Engineer: The target is a DUF5133 domain-containing protein from Streptomyces: MLHPAEKTLRLLLARYADARAQHETAPTPATREAVEDLAYTLCVTTDTRSLTEALSAADRMLERHVTQRKHGTRRGRAHGATAAV

The starting antibody Fv is: VH: EVQLLESGGGLVQPGGSLRLSCAASGFTFSKYTMSWVRQAPGKGLEWVSSIGLGSSSTYYADSVKGRFTISRDNSKNTLYLQMNSLRAEDTAVYYCARVYIDAANPTFYMDVWGQGTTVTVSS VL: QAVLTQPASLSASPGASASLTCTLRSGISVGGYYIYWYQQKPGSPPQYLLRYKSDSDKQQGSGVPSRFSGSKDASANAGILLISGLQSEDEADYYCMIRRGADAVFGGGTKLTVL

The two are predicted to dock like this:
Amino acid sequence: MLHPAEKTLRLLLARYADARAQHETAPTPATREAVEDLAYTLCVTTDTRSLTEALSAADRMLERHVTQRKHGTRRGRAHGATAAV
Amino acid sequence: EVQLLESGGGLVQPGGSLRLSCAASGFTFSKYTMSWVRQAPGKGLEWVSSIGLGSSSTYYADSVKGRFTISRDNSKNTLYLQMNSLRAEDTAVYYCARVYIDAANPTFYMDVWGQGTTVTVSS
Amino acid sequence: QAVLTQPASLSASPGASASLTCTLRSGISVGGYYIYWYQQKPGSPPQYLLRYKSDSDKQQGSGVPSRFSGSKDASANAGILLISGLQSEDEADYYCMIRRGADAVFGGGTKLTVL
Repeated sequence: MLHPAEKTLRLLLARYADARAQHETAPTPATREAVEDLAYTLCVTTDTRSLTEALSAADRMLERHVTQRKHGTRRGRAHGATAAV
Repeated sequence: EVQLLESGGGLVQPGGSLRLSCAASGFTFSKYTMSWVRQAPGKGLEWVSSIGLGSSSTYYADSVKGRFTISRDNSKNTLYLQMNSLRAEDTAVYYCARVYIDAANPTFYMDVWGQGTTVTVSS
Repeated sequence: QAVLTQPASLSASPGASASLTCTLRSGISVGGYYIYWYQQKPGSPPQYLLRYKSDSDKQQGSGVPSRFSGSKDASANAGILLISGLQSEDEADYYCMIRRGADAVFGGGTKLTVL
């Protein structure tokens, strides 16, 4: 079972990636607001002050969750799955 | 049951300071973002400040930036608002609000509110 | 100019419908926003009702009766809260809200009277 924070982070990152792709394909005020709303949600969820920091923090948090499941510790290889900012 | 209880309001002179507290119970406090919203007498709602899950992600309305500081202590299940350089226009009932986070949607709404604490900045 | 404008008051009869508007300032398109709605009764804090962005992207608050619904009028640049089958307990102040980045912006509120 995924850690509760891990499930939330994976869903947020997937939603962010989708919103970003839609905005890049056909930019409108609506697609911009969707991206900005998800960026804000990522910042508050990761306790960071910027989207760049939020994405980095989310990736690190996901790597730690995966490592802890595989080894029962924080050691091991990273398995990050986030889209680039 | 989920409860939020504000305290620390009172009468203060312009330029004075107050610290508001919000005691949370009935939920895992550290998993929720939190907000302060105020309501001047006979007026509408005004968002004041929001905080993420820890100490770093903080946001303020322009009207309070530089004067108010939001913080939280997750070990005590308590949200704070330090209010400095108070002005007459800061007179209001101050509500503590829990913000619902929906990972599936970019959502930001206050799903649980406290009863409020009254701040009066004297004439 | 206020970001969100709501009429100060509205009256409607029991059993009828009330349509509460939340108009965005010129230069801000309603289509890009979730419109959040809150109810506040005298002496009580606000309570979340619902949010609306589109018919495929909306959400009813927990325990909120289905007679409360959201929509938009793009030609008026407005969000709309529809309350059908009005009951006396629907008499309250109603606030709309949008999020602009980190900011939560409220309208001035509409006092709904049920006569």

Analyst: Every structure and binding effect discussed here is computed, not measured.

Engineer: Numbering each chain sequentially, the first step is heavy-chain Thr33Phe and Pro106Ile. The threonine rests on target Val44, the proline on target Arg15 and Leu38. Do these edits disrupt association?

Analyst: Yes, predicted association is severely disrupted. No reliable pose emerges, and neither edit can be blamed alone.

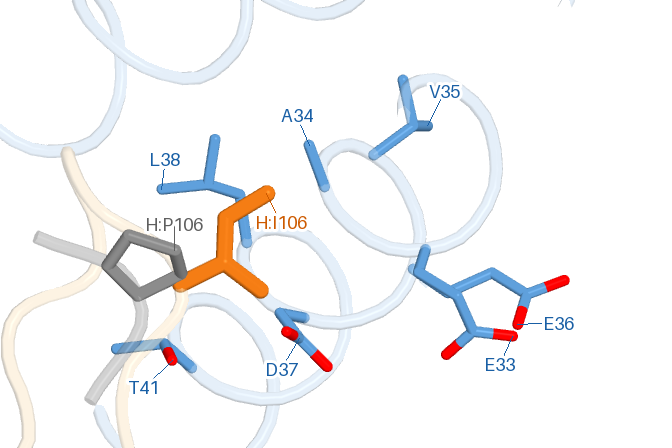
Heavy-chain Pro106Ile is overlaid on the earlier pose near target Asp37, Leu38 and Thr41, with the old side chain gray, the new orange and target residues blue. Only one of the repeated predictions is pictured each time, with dashes for its possible hydrogen bonds; the description keeps to bonds found in a majority of the models.

Engineer: Heavy-chain Gly54 and Ala104 hydrogen-bond through their backbones to target Asp47 and Arg15, respectively. Do Gly54Trp and Ala104Leu make a better binder?

Analyst: No, a far poorer one is predicted, with no dependable placement. One or both sites may lack room for bulk.

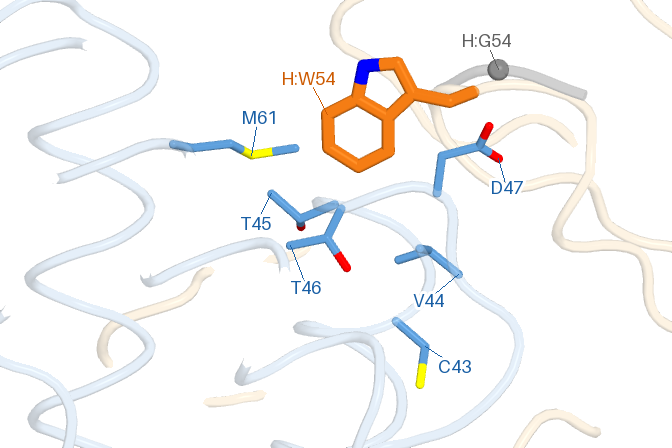
Heavy-chain Gly54Trp is overlaid on the earlier pose near target Val44 and Asp47.

Engineer: Light-chain Gly101 only grazes target Tyr40. Weaker or stronger with Gly101Ala?

Analyst: Neither, as modelled. Alanine meets target Glu36 and its backbone bonds to Asp37, without evident benefit. The starting sequence remains the working design.

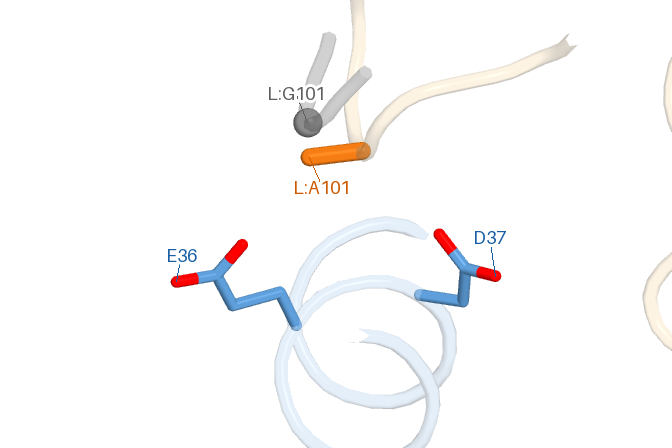
Light-chain Gly101Ala is shown beside target Glu36 and Asp37.

Engineer: Heavy-chain Ala103 lies against target Thr8, Leu11 and Leu12. Does Ala103Val disrupt association?

Analyst: No, predicted association is essentially unaffected. Valine keeps target Thr8 and Leu12 but loses Leu11, so extra size apparently buys nothing. Alanine stays.

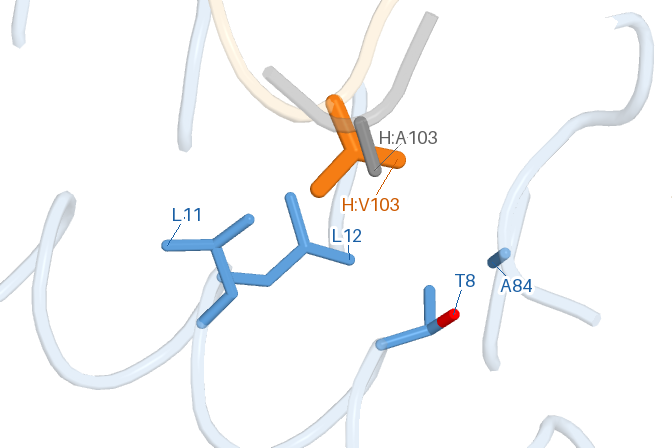
Heavy-chain Ala103Val is shown near target Thr8, Leu11 and Leu12, with the old binder overlaid on the new pose.

Engineer: Next are heavy-chain Ile101Thr and Phe108Met with light-chain Lys53Leu. The isoleucine brushes target Thr41 and Thr45, the phenylalanine meets Tyr40, and the lysine has no lasting contact. Is this binder better?

Analyst: No, it is predicted to be much poorer, and its pose is uncertain. Losing aromatic packing against target Tyr40 may contribute.

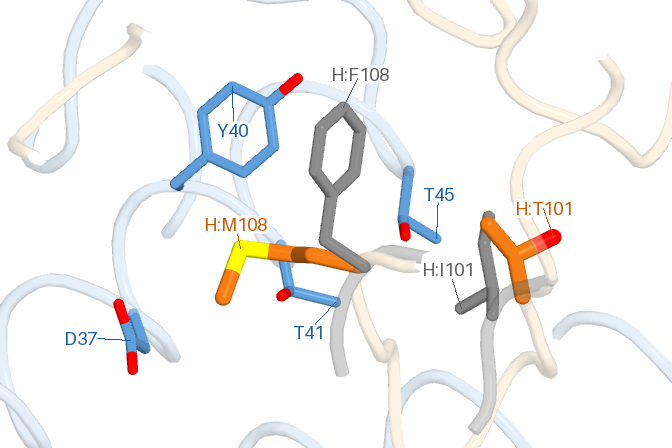
Heavy-chain Phe108Met and Ile101Thr are overlaid on the earlier pose near target Tyr40, Thr41 and Thr45.

Engineer: Heavy-chain Phe108His changes that same ring, while light-chain Gly32Arg replaces a residue with no consistent partner. Weaker or stronger?

Analyst: Stronger, by prediction, and both enter the working design. Histidine keeps target Tyr40 and adds packing and a hydrogen bond with Thr41. Arginine touches target Ala30 and Glu33, bonds to the Glu33 backbone and forms a salt bridge with Asp37. Light-chain Arg99 leaves target Tyr40. The added polar pairings plausibly help, but their contributions cannot be separated.

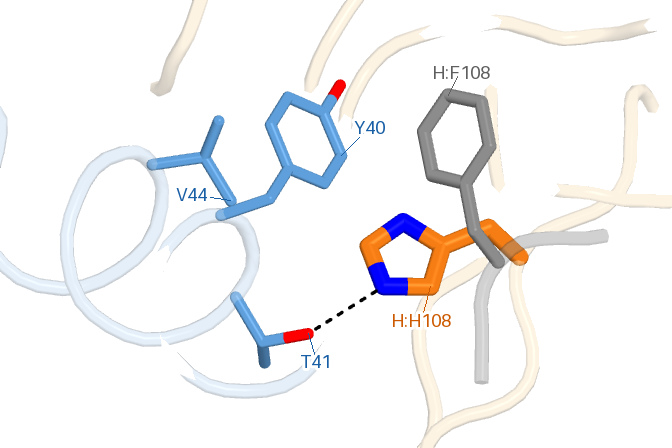
Heavy-chain Phe108His is shown beside target Tyr40, Thr41 and Val44.

Engineer: Heavy-chain Ser57 contacts target Asp47 and hydrogen-bonds to it and the Thr48 backbone. Does Ser57Gly, with heavy-chain His108Tyr beside target Tyr40 and Thr41, disrupt association?

Analyst: Yes, computed association falls sharply, leaving no credible pose. Glycine removes a hydroxyl and may loosen the loop, while tyrosine may not fit where histidine does.

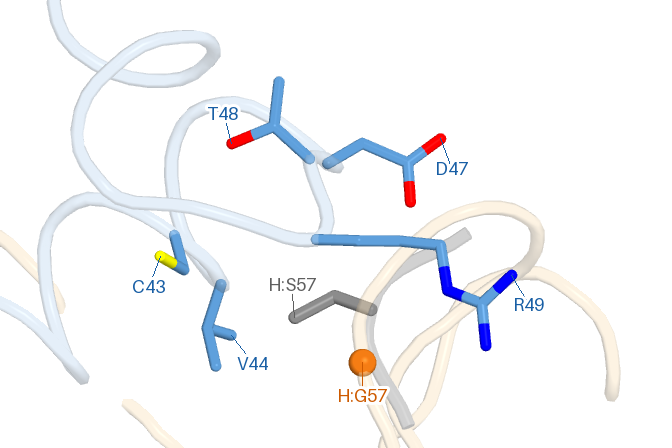
Heavy-chain Ser57Gly is shown with target Asp47, Thr48 and Arg49.

Engineer: Consider heavy-chain Thr33Tyr and Asn105Gln with light-chain Arg32Met. The threonine touches target Val44, the asparagine skims Arg15, and the arginine pairs with Asp37. Does this beat the working design?

Analyst: No, predicted binding is far poorer, with no trustworthy structure. Crowding near target Val44 is possible, as with the earlier phenylalanine there, but neither edit appears alone.

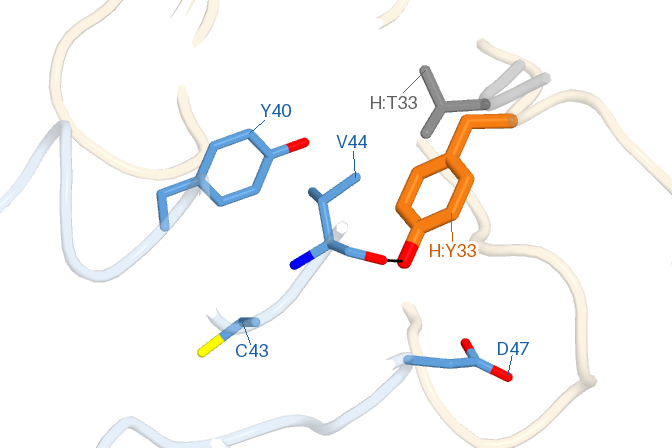
Heavy-chain Thr33Tyr is shown with target Tyr40 and Val44.

Engineer: Heavy-chain Tyr59 covers target Tyr40 and Val44, while light-chain Arg32 and Gly101 both engage target Asp37. Weaker or stronger with Tyr59Leu, Arg32Tyr and Gly101Arg?

Analyst: Much weaker, as modelled. Leucine keeps only target Tyr40, heavy-chain Thr33 loses target Val44, and heavy-chain Ser57 loses some loop contacts. The new tyrosine meets target Ala30, Glu33 and Ala34, and the new arginine Glu33 and Glu36. Light-chain Arg99 takes over the salt bridge, so the heavy-chain losses may matter more.

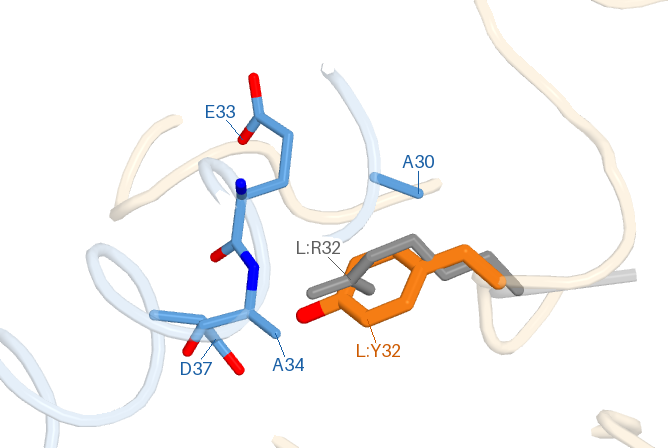
Light-chain Arg32Tyr is shown beside target Ala30, Glu33, Ala34 and Asp37.

Engineer: Heavy-chain Ser56 leans on target Asp47, with backbone bonds to it and Arg49. Light-chain Ala102 touches target Tyr40. Do Ser56Gly and Ala102Ser disrupt association?

Analyst: Yes, predicted association weakens. Glycine keeps the bonds but loses the packing, and the new serine still touches target Tyr40. Either a looser loop or added polarity against the ring could be responsible.

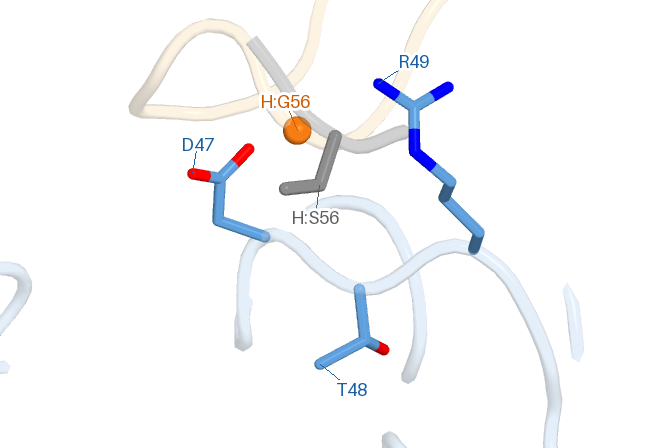
Heavy-chain Ser56Gly is shown beside target Asp47, Thr48 and Arg49.

Engineer: Heavy-chain Pro106, in CDR-H3, now rests on target Leu38. Is the Pro106Asn version a better binder?

Analyst: Yes, far better by prediction, and it becomes the working design. Asparagine retains target Leu38 and hydrogen-bonds to Thr41 and the Asp37 backbone, while heavy-chain Ala103 gains target Leu11. This lone edit probably works by supplying hydrogen bonds that proline's ring cannot.

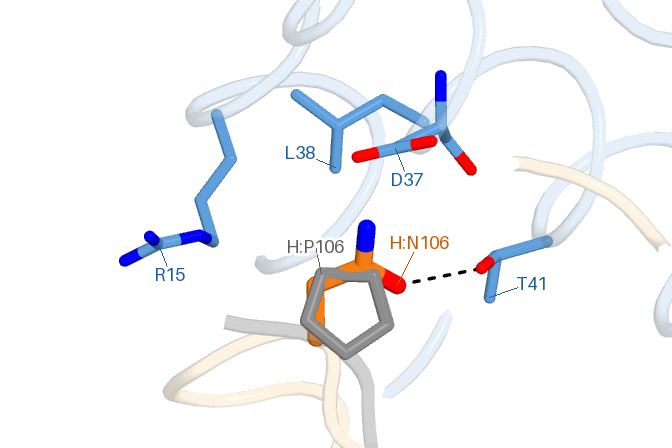
Heavy-chain Pro106Asn is shown among target Arg15, Asp37, Leu38 and Thr41.

Engineer: Heavy-chain Asn106Asp puts a charge amid those same contacts. Weaker or stronger?

Analyst: Neither, in the prediction, so asparagine stays. Aspartate keeps target Leu38 and the Thr41 bond but loses the Asp37 backbone bond, suggesting that this one is dispensable.

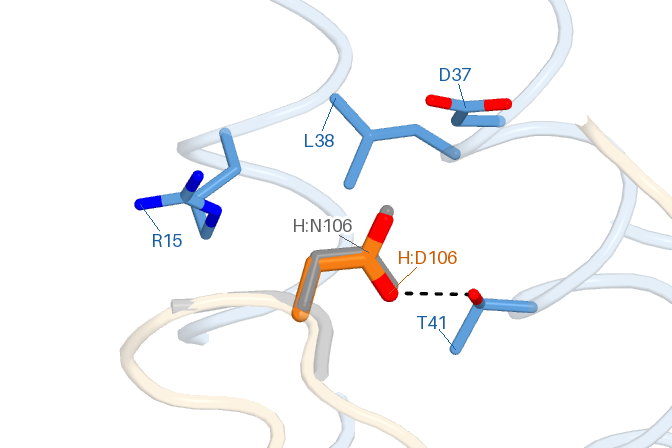
Heavy-chain Asn106Asp is shown among target Arg15, Asp37, Leu38 and Thr41.

Engineer: Heavy-chain Thr33 touches target Val44, heavy-chain Ser55 bonds through its backbone to target Asp47, and heavy-chain Asn105 grazes target Arg15. Do Thr33Ala, Ser55Tyr and Asn105Glu disrupt association?

Analyst: Yes, modelled association declines. Tyrosine and glutamate preserve the old contacts, but alanine hardly reaches target Val44. Heavy-chain Leu53 shifts its packing from target Thr45 to Val44, and the contact with target Leu11 disappears. Poorer packing may explain the decline.

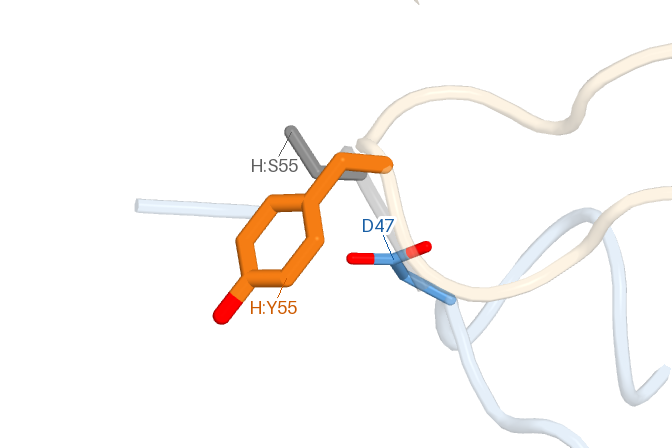
Heavy-chain Ser55Tyr is shown beside target Asp47.

Engineer: Heavy-chain Ser50 scarcely reaches target Tyr40. Does Ser50Arg make a better binder?

Analyst: No, the two are predicted to be on par, so serine stays. Arginine hydrogen-bonds to target Tyr40, and contacts with Thr41 and Asp37 appear elsewhere. The contacts do not explain the flat result.

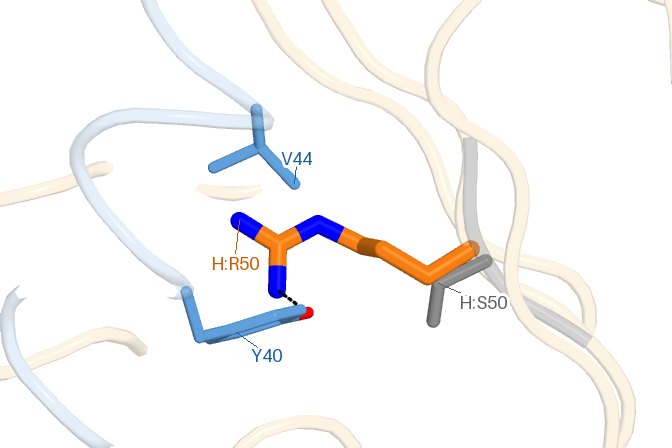
Heavy-chain Ser50Arg is shown beside target Tyr40 and Val44.

Engineer: Take heavy-chain Ser30Ala with light-chain Arg32Gln and Gly101Ala. The serine has no stable contact, the arginine touches target Glu33 and pairs with Asp37, and the glycine's backbone bonds to Asp37. Weaker or stronger?

Analyst: Stronger, as computed, and all three are kept. Heavy-chain Ala30 and Lys31 now meet target Leu2, replacing heavy-chain Leu53 there. Glutamine touches target Ala30, giving up the salt bridge, and light-chain Ala101 keeps the backbone bond. Gly101Ala alone is neutral in the starting design, so the new nonpolar packing is a plausible, unproven cause.

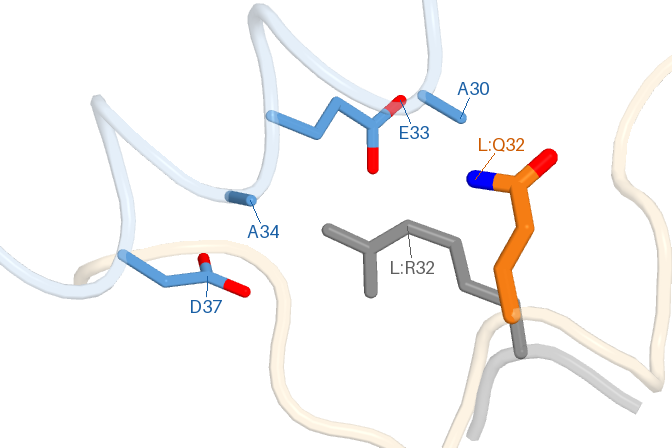
Light-chain Arg32Gln is shown beside target Ala30, Glu33 and Asp37.

Engineer: Which design ranks highest overall?

Analyst: The one with heavy-chain Ser30Ala, Pro106Asn and Phe108His and light-chain Gly32Gln and Gly101Ala, predicted to bind far better than the start: VH: EVQLLESGGGLVQPGGSLRLSCAASGFTFAKYTMSWVRQAPGKGLEWVSSIGLGSSSTYYADSVKGRFTISRDNSKNTLYLQMNSLRAEDTAVYYCARVYIDAANNTHYMDVWGQGTTVTVSS VL: QAVLTQPASLSASPGASASLTCTLRSGISVGQYYIYWYQQKPGSPPQYLLRYKSDSDKQQGSGVPSRFSGSKDASANAGILLISGLQSEDEADYYCMIRRAADAVFGGGTKLTVL

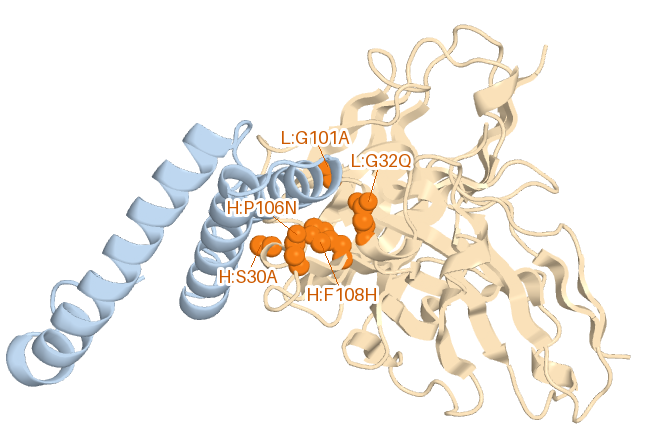
The whole final complex shows the target pale blue, the binder pale orange and side chains differing from the start as orange spheres.

Engineer: What does this target want from a binder?

Analyst: The predictions favor hydrogen-bonding partners for target Thr41 that also pack against its helix. The clearest case is asparagine or aspartate at heavy-chain 106. Histidine at heavy-chain 108 fits the pattern, though it arrives in a paired step.

They also favor keeping heavy-chain Thr33 and Tyr59 over target Val44, light-chain Ala102 against target Tyr40, and the small residues from heavy-chain Gly54 to Ser57 around target Asp47. Alanine suffices at heavy-chain 103, and light-chain 32 need not form a salt bridge.

They lean against aromatics at heavy-chain 33, bulk at 54 or 104, and glycine at 56 or 57, although these warnings all come from combined edits. Extra contacts alone do not ensure stronger predicted binding.